# Shaping a nanobody against a barstar domain

The surface this nanobody covers consists of an exposed β-strand edge, the helix beside it and nearby loops. The target is a barstar (barnase inhibitor) domain-containing protein from an unclassified Olsenella, and its sequence here may represent just one domain.

Target sequence: MKKVELRESALGGPEELHALLARELGFPTYYGGNLSALADCLEELAAPTRITLEQDGSRRGDGSWFDRARAVIERSGIQNPTLEVVIHA

Starting nanobody: QVQLQESGGGLVQAGGSLRLSCAASEHNDSIILTGWFRQAPGKEREFVAAITRNGRIKYYADSVKGRFTISRDNAKRTQYLQMSSLKPEDTAVYYCAAKESILGWDSPESYDYWGQGTQVTVSS

The two are predicted to dock like this:
């Protein structure tokens, strides 16, 4: 089981989130660092993977870049049976 | 219409464990998310944990991180909340709830179906 933790309070922005996931999950070197590319890479995961998201309770809601990434990760967890998603808020 | 029934509440000493169960009276394909809320005297109902129907997405309040685990058994139409390392502040009535979307997973007002509640009391 590959395990990755994304902590909203420790990430400065979407660029750091994408870099962390690409490094930890081994995304291709041509990874574009956007939500569409993220969805594609997560749907191609073949090894058992758990992504844990640690949300800052003061920042939950529409419009935040972390919420948008979470929505993509949630959708991918629904579609890819090798991906498990755990959200702490 | 679906009805939810909690079980497994009781009195336990701090540091102990309990497992809550929530059984649904019938199958309902529209229900996407099932979870737990709790309410202590004088406080508002607070989110505890939730799990999607397929079991692949789990949500936890930060206050229960590492201590509570949610799971489900679709064949029995039952979801479980395993509580460990219980603290006096976990004392509350625990409610099972269900909804047709993951949007608003931590908002009690967005949940469509509710159980009657089961008391959990943690003594020091």
């Amino acid at each position: 089981m590959k395990k990755v933790e994304l902590r909203e309070s420790a990430l400065g922005g979407p660029e750091e989130l994408h870099a962390l996931l690409a490094r930890e999950l081994g995304f291709p070197t041509y990874y574009g660092g956007n939500l569409s590319a993220l969805a594609d890479c997560l749907e191609e995961l073949a090894a058992p993977t758990r992504i844990t998201l640690e949300q800052d309770g003061s920042r939950r809601g529409d419009g935040s870049w972390f919420d948008r990434a979470r929505a993509v990760i949630e959708r991918s967890g629904i579609q890819n049976p090798t991906l498990e998603v755990v959200i702490h808020a | 219409q679906v009805q939810l029934q909690e079980s497994g509440g009781g009195l336990v000493q701090a540091g102990g464990s309990l497992r809550l169960s929530c059984a649904a009276s019938e199958h309902n394909d529209s229900i996407i998310l099932t979870g737990w809320f709790r309410q202590a005297p004088g406080k508002e109902r607070e989110f505890v944990a939730a799990i999607t129907r397929n079991g692949r997405i789990k949500y936890y309040a930060d206050s229960v991180k590492g201590r509570f685990t949610i799971s489900r058994d679709n064949a029995k139409r039952t979801q479980y909340l395993q509580m460990s390392s219980l603290k006096p502040e976990d004392t509350a009535v625990y409610y099972c709830a269900a909804k047709e979307s993951i949007l608003g997973w931590d908002s009690p007002e967005s949940y469509d179906y509710w159980g009657q509640g089961t008391q959990v009391t943690v003594s020091s």

All structures and binding outcomes here are computer predictions, not measurements. Residues are numbered sequentially along each chain, without an antibody numbering scheme.

At the start, the binder's CDR2 and the framework after it pair backbone to backbone with target Val85, Ile87 and Ala89, while CDR3 reaches target Glu74 and Arg60. Every substitution is in the binder, and each mutant is built on and compared with the parent, the best design so far.

## 1. Position 56

What follows from changing arginine 56 to tyrosine? Computed binding goes down, and the parent stays. In CDR2, Arg56 donates hydrogen bonds to the backbone of target Gly77 and Ile78, at the end of the helix. Tyrosine keeps the strand pairing and still rests on target Pro81, but loses those bonds, which probably explains the decline.

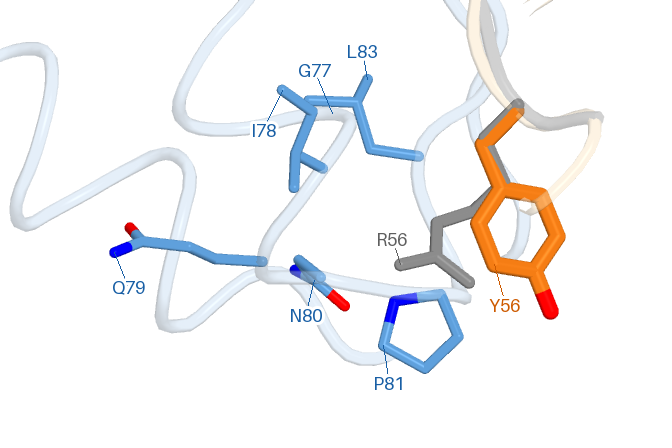
Arginine 56 to tyrosine near target Gly77, Ile78 and Pro81, with the old side chain gray, the new one orange and target residues blue. These views use one predicted model apiece and draw its polar contacts as dashes; the text goes by what most predictions agree on, which may be fewer bonds.

## 2. Positions 102 and 106

How does CDR3 respond to changing isoleucine 102 to lysine and aspartate 106 to tyrosine? The pair is predicted to be tolerated, with no gain to carry forward. Binder Ile102 lay against target Glu74, and binder Asp106 formed a salt bridge with target Arg60. Neither replacement holds a lasting contact, so both interactions appear dispensable here.

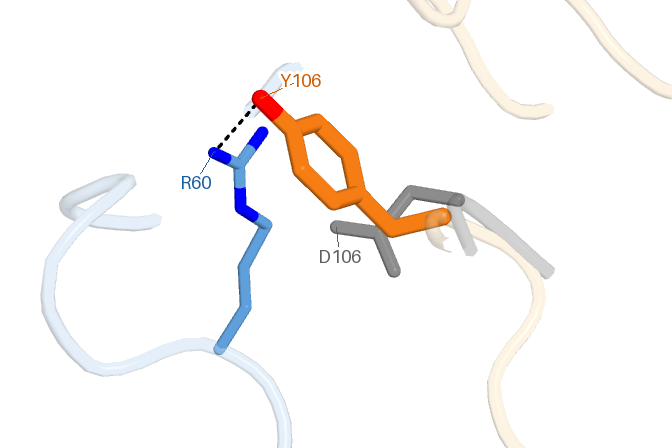
Aspartate 106 to tyrosine beside target Arg60.

## 3. Positions 56 and 57

What about arginine 56 to isoleucine together with isoleucine 57 to valine? This mutant is predicted to bind more weakly and is set aside. Binder Val57 still touches target Glu74 and Val85, trading Ile78 for Gly77. Binder Ile56 cannot supply arginine's hydrogen bonds to the helix, a plausible cause, although the substitutions are not separated here.

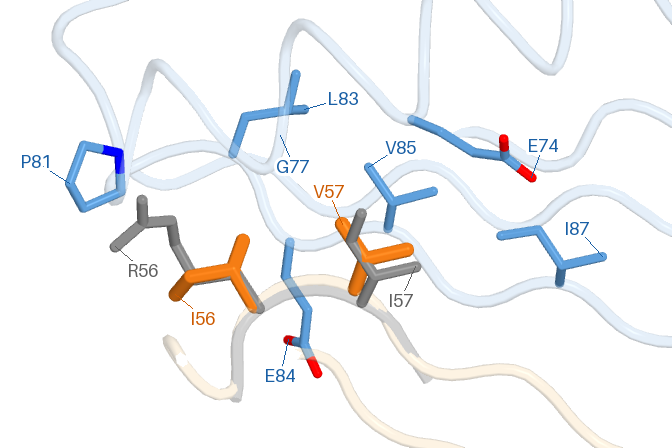
Arginine 56 to isoleucine and isoleucine 57 to valine near target Glu74, Gly77, Pro81 and Val85.

## 4. Positions 57 and 106

What happens on changing isoleucine 57 to serine and aspartate 106 to asparagine? Computed binding drops sharply, and the parent remains. The mutant has no reliable placement on the target. Small, polar serine is probably a poor match for target Ile78 and Val85. Asparagine also removes the charge facing target Arg60, though mutant 2 gave up that bridge without apparent cost.

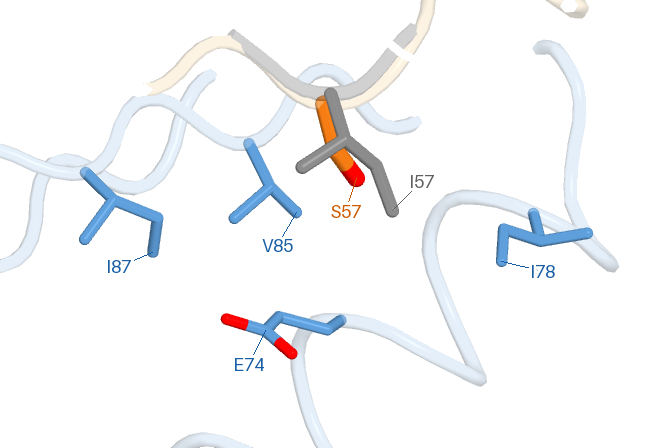
Isoleucine 57 to serine among target Glu74, Ile78, Val85 and Ile87.

## 5. Positions 56 and 106

How does arginine 56 to tryptophan fare alongside aspartate 106 to glutamate? The combination is predicted to be severely damaging and is dropped. With no dependable bound structure, the cause is uncertain. Glutamate preserves the negative charge, whereas bulky tryptophan may be unable to reach the target backbone as flexible arginine does.

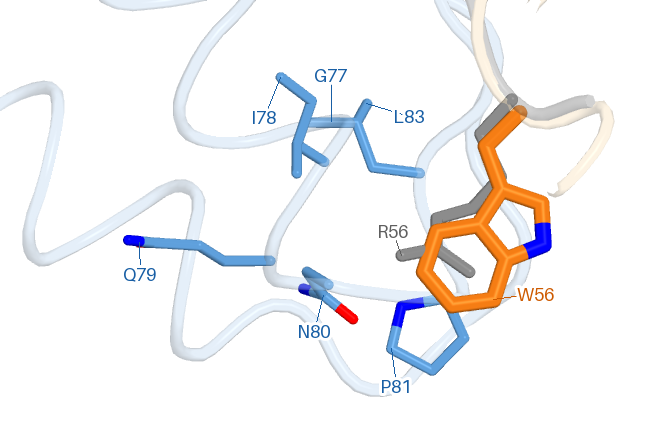
Arginine 56 to tryptophan beside target Gly77, Ile78 and Pro81.

## 6. Positions 59 and 106

And if tyrosine 59 to arginine accompanies aspartate 106 to glutamate? Together they are predicted to diminish binding greatly, so neither is kept. In the parent's CDR2, Tyr59 hydrogen-bonds to target Glu74 and lies against target Ile87. Arginine might seem a natural partner for an acid, yet no convincing complex emerges. The lost ring may matter, but binder Glu106, shared with the previous mutant, cannot be cleared.

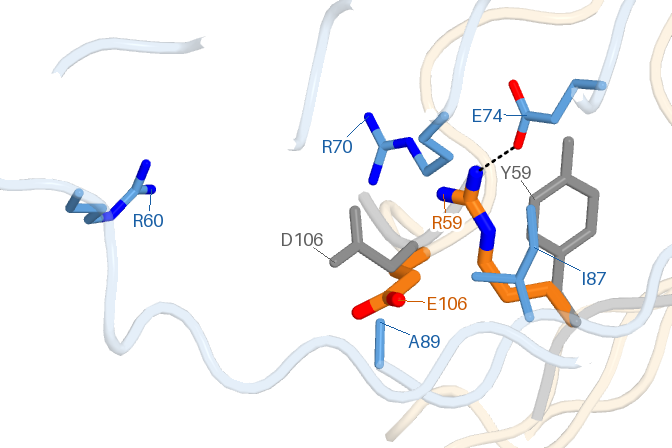
Tyrosine 59 to arginine and aspartate 106 to glutamate with target Arg60, Arg70, Glu74 and Ile87.

## 7. Positions 52 and 56

What comes of threonine 52 to serine with arginine 56 to lysine? The mutant is predicted to bind more tightly and becomes the parent. Binder Lys56 retains the strand pairing and hydrogen-bonds to the backbone of target Pro81 instead of Gly77 and Ile78. A flexible, positive donor seems to suit these carbonyls. CDR2 position 52 makes no persistent contact before or after, though serine could contribute indirectly.

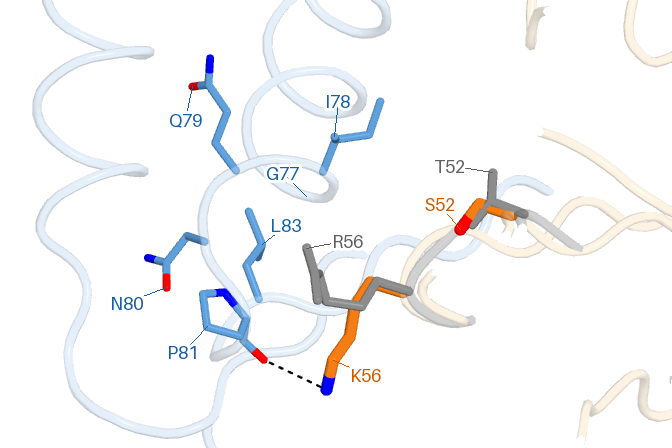
Arginine 56 to lysine and threonine 52 to serine, shown with target Gly77, Ile78 and Pro81.

## 8. Positions 54 and 58

What is the effect of asparagine 54 to leucine plus lysine 58 to asparagine? Predicted binding falls steeply, and both CDR2 substitutions are discarded. In this parent, Asn54 hydrogen-bonds to the backbone of target Gly77 and Ile78, while Lys58 forms a salt bridge with target Glu84. Leucine lacks a side-chain donor and asparagine lacks a charge. Either could explain why the mutant finds no clear binding position.

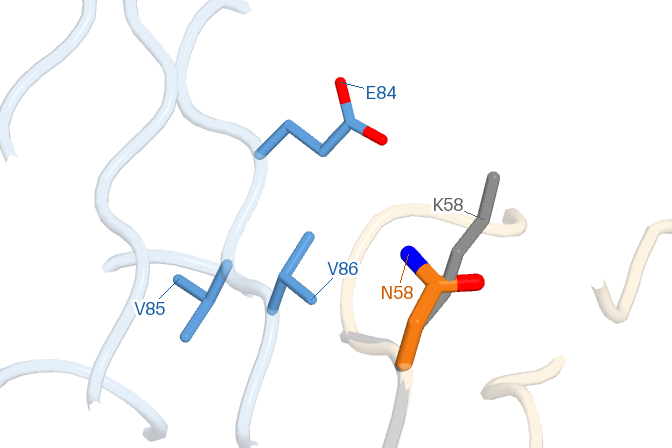
Lysine 58 to asparagine opposite target Glu84, Val85 and Val86.

## 9. Positions 59 and 102

Where do tyrosine 59 to methionine and isoleucine 102 to valine lead? The mutant is predicted to bind far more weakly, leaving the parent in place. Methionine still touches target Ile87 but loses Glu74, and valine shifts from target Glu74 to Ile78. Binder Lys58 also loses its salt bridge. A new hydrogen bond from binder Trp105 to target Glu74 apparently cannot compensate.

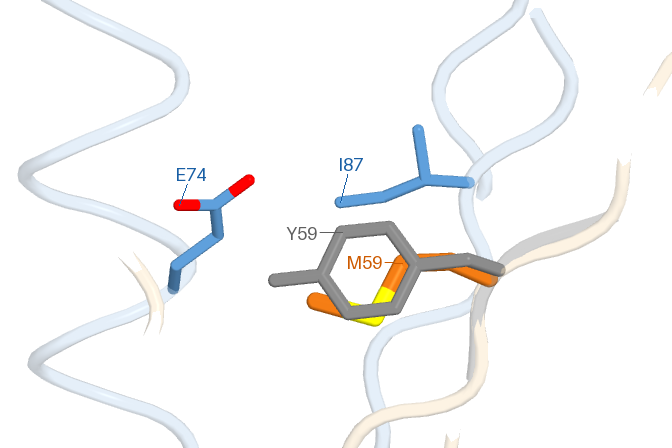
Tyrosine 59 to methionine beside target Glu74 and Ile87.

## 10. Positions 54 and 59

How about asparagine 54 to alanine with tyrosine 59 to phenylalanine? Computed binding goes down markedly, and the pair is rejected. No trustworthy complex is available, but both substitutions strip away groups that hydrogen-bond to the target helix. Keeping the aromatic ring is not enough in this combination, though the missing amide and hydroxyl cannot be weighed separately.

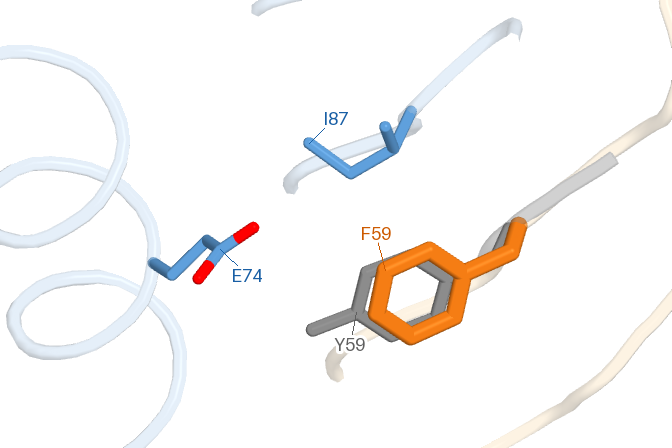
Tyrosine 59 to phenylalanine beside target Glu74 and Ile87.

## 11. Position 34

Does changing threonine 34 to histidine make a difference? Predicted binding is essentially unchanged, and the parent keeps threonine. Neither side chain at this CDR1 position steadily engages the target, which likely accounts for the indifference.

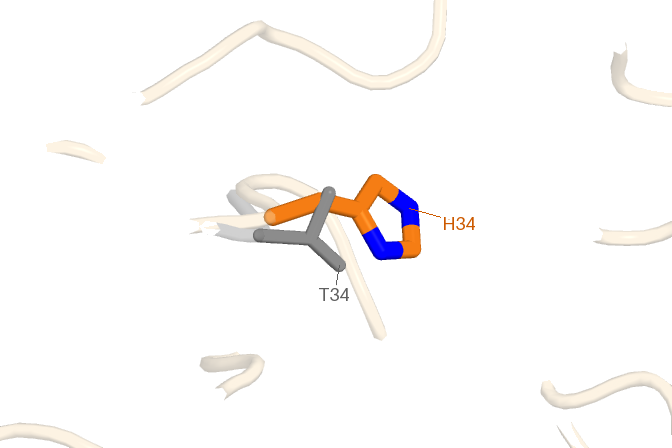
Threonine 34 to histidine, with no target residue near enough to draw.

## 12. Positions 103 and 105

What do leucine 103 to glutamate and tryptophan 105 to phenylalanine bring? They are predicted to boost binding, and both CDR3 substitutions pass into the parent. The smaller ring keeps target Ala89 but leaves Ile87, while binder position 103 has no stable contact in either form. Binder Asp62 now leans on target Ala89, and binder Lys58 loses its salt bridge. These contacts do not clearly explain the gain.

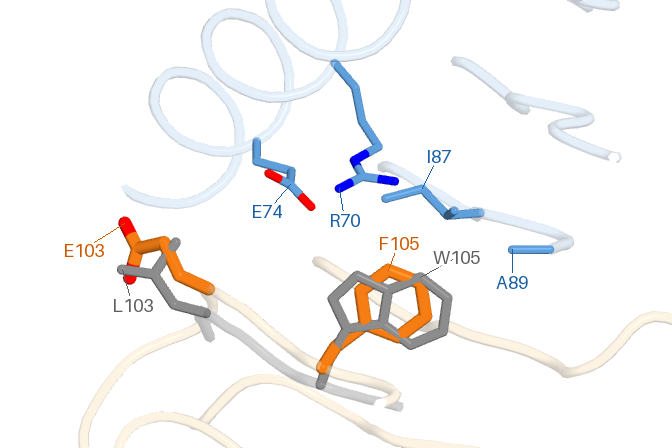
Tryptophan 105 to phenylalanine and leucine 103 to glutamate with target Arg70, Glu74, Ile87 and Ala89.

## 13. Position 59

What does tyrosine 59 to glutamate do alone? It is predicted to be highly damaging and is not retained. The mutant cannot be placed with any certainty. A negative charge replaces the ring and hydroxyl that met target Glu74, so repulsion probably compounds the lost packing.

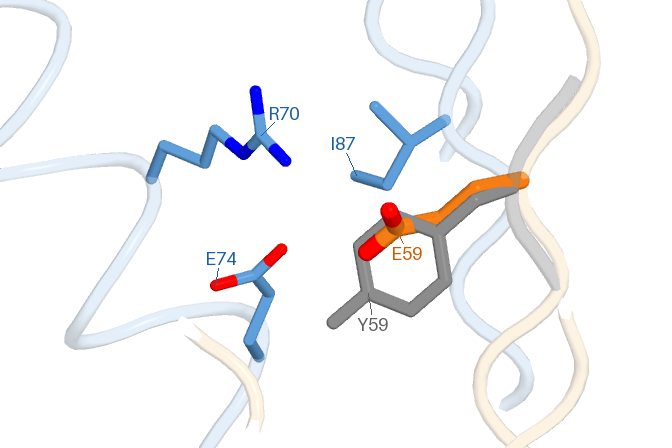
Tyrosine 59 to glutamate near target Arg70, Glu74 and Ile87.

## 14. Positions 59 and 105

What if tyrosine 59 to alanine comes with phenylalanine 105 to tryptophan? The pair is predicted to diminish binding, so the parent stands. Alanine touches target Ile87 but no longer Glu74, and binder Asp62 stops pressing against target Ala89. The restored tryptophan reaches target Ile87 and hydrogen-bonds to Glu74. That might cushion the loss, although the same bond did not rescue mutant 9.

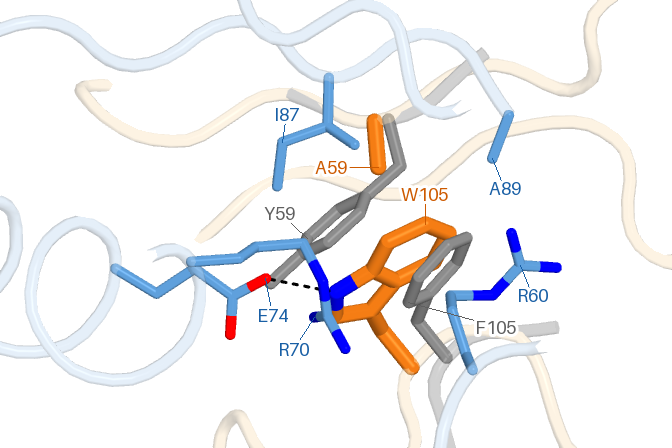
Phenylalanine 105 to tryptophan and tyrosine 59 to alanine near target Arg70, Glu74, Ile87 and Ala89.

## 15. Position 105

How does phenylalanine 105 to asparagine compare? It is predicted to be tolerated, about level with the parent, which keeps phenylalanine. Binder positions 105 and 62 both lose their packing against target Ala89, but asparagine gains a hydrogen bond to target Arg70. The polar contact may offset the lost packing.

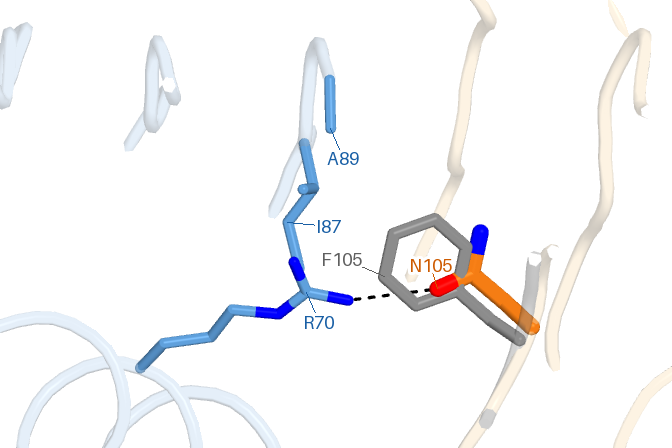
Phenylalanine 105 to asparagine beside target Arg70, Ile87 and Ala89.

## 16. Position 59

What results from tyrosine 59 to asparagine? Much weaker binding is predicted, and tyrosine stays. Asparagine retains contact with target Ile87 but loses Glu74, and binder Asp62 again loses its packing against target Ala89. Although an amide can donate hydrogen bonds, this one seems too short to span the distance that tyrosine covers.

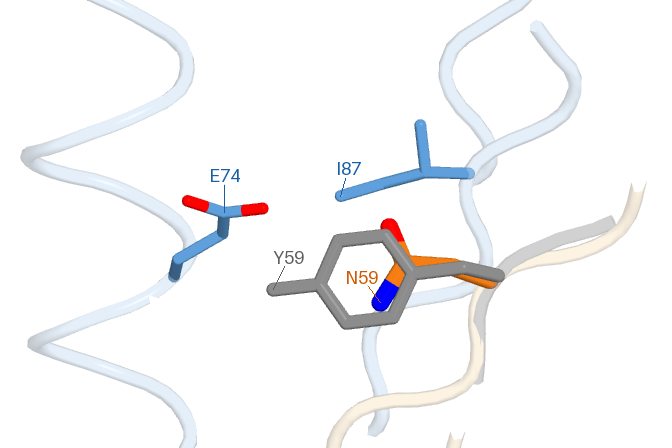
Tyrosine 59 to asparagine beside target Glu74 and Ile87.

## 17. Position 57

And isoleucine 57 to valine on its own? Computed binding goes up, making this mutant the parent. Valine touches the same target residues, Glu74, Gly77, Ile78 and Val85, and binder Lys58 regains its salt bridge with target Glu84. The smaller hydrophobic side chain may let the strands settle together. In hindsight, binder Ile56 looks the likelier problem in mutant 3, though that parent was different.

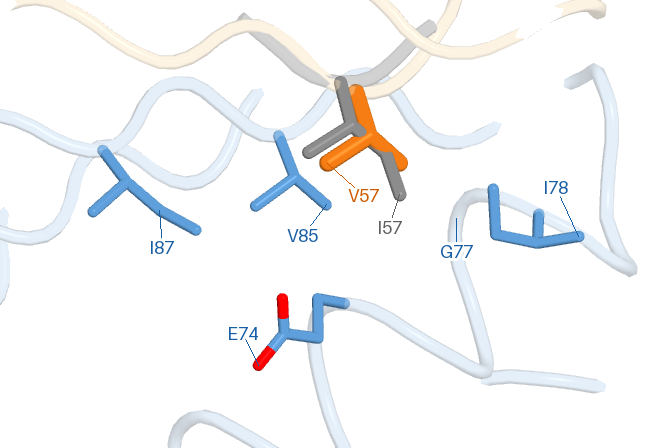
Isoleucine 57 to valine among target Glu74, Gly77, Ile78 and Val85.

## 18. Positions 54 and 102

How do asparagine 54 to glutamine and isoleucine 102 to glutamate turn out? They are predicted to weaken binding greatly and are left behind. The longer amide loses the hydrogen bonds to the target helix and only grazes Ile78. Glutamate gives up contact with target Glu74 and Ile78, perhaps repelled by the former. Either substitution could dominate.

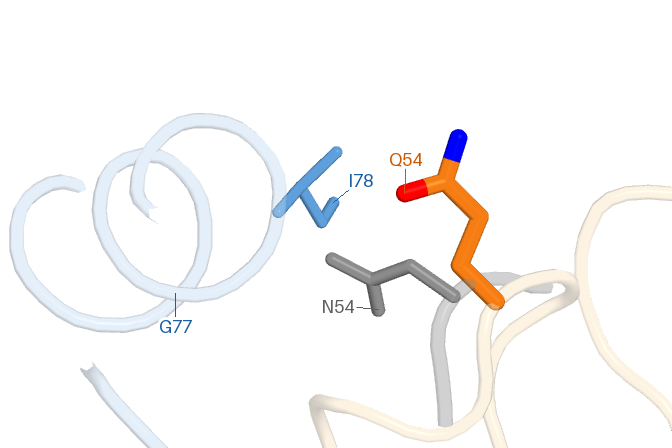
Asparagine 54 to glutamine beside target Gly77 and Ile78.

## 19. Position 57

What happens with valine 57 to tyrosine? Computed binding plunges, and the parent keeps valine. No credible bound arrangement emerges. Valine sits between the target's helix and strand, where a large ring probably cannot fit without disturbing the backbone pairing.

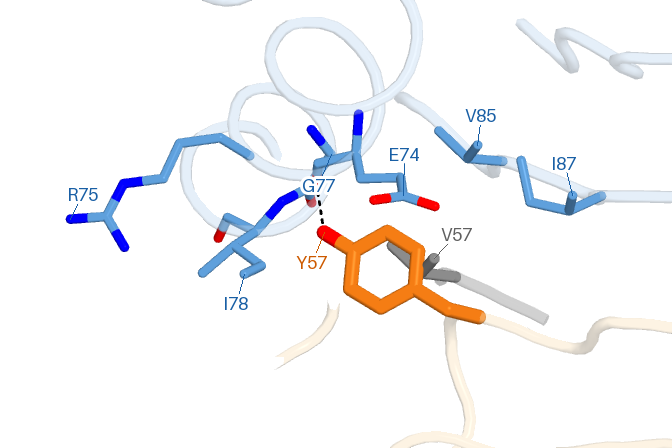
Valine 57 to tyrosine among target Glu74, Gly77, Ile78, Val85 and Ile87.

## What the target wants from a binder

The best design is mutant 17, predicted to bind far more tightly than the start, with a confidently modelled interface. It carries threonine 52 to serine, arginine 56 to lysine, isoleucine 57 to valine, leucine 103 to glutamate and tryptophan 105 to phenylalanine.

Final nanobody: QVQLQESGGGLVQAGGSLRLSCAASEHNDSIILTGWFRQAPGKEREFVAAISRNGKVKYYADSVKGRFTISRDNAKRTQYLQMSSLKPEDTAVYYCAAKESIEGFDSPESYDYWGQGTQVTVSS

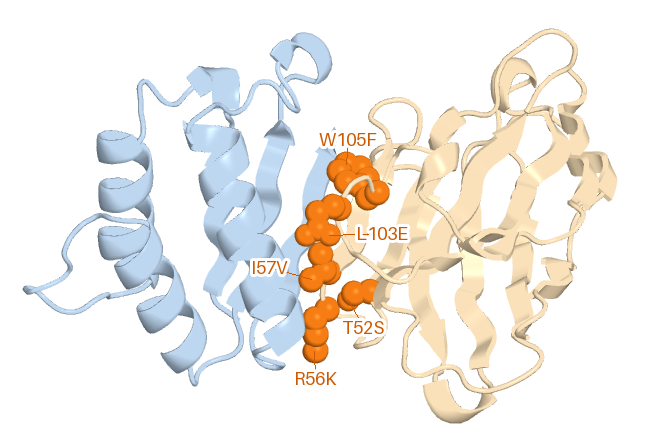
The final complex, with the target pale blue, the binder pale orange and side chains that differ from the start as orange spheres.

The predictions favor a binder that extends the target's sheet, pairing the backbone at binder positions 56, 58, 60 and 62 with target Val85, Ile87 and Ala89. Along that stretch, they favor a flexible, positive donor at 56, a compact hydrophobic residue at 57, and tyrosine at 59 to reach both target Glu74 and Ile87. Binder Asn54, bonded to the helix end, and Lys58, facing target Glu84, look worth keeping, although neither was changed alone. Framework Tyr60 and Lys65 also touch target His88 but remain untested.

CDR3 appears more forgiving, accepting phenylalanine or asparagine at 105 and, in one mutant, the loss of contacts at 102 and 106. The predictions argue against aromatic or branched hydrophobic residues at 56, bulky or polar ones at 57, and any tested replacement of Tyr59. They also counsel against disturbing Asn54 or placing negative charge near target Glu74.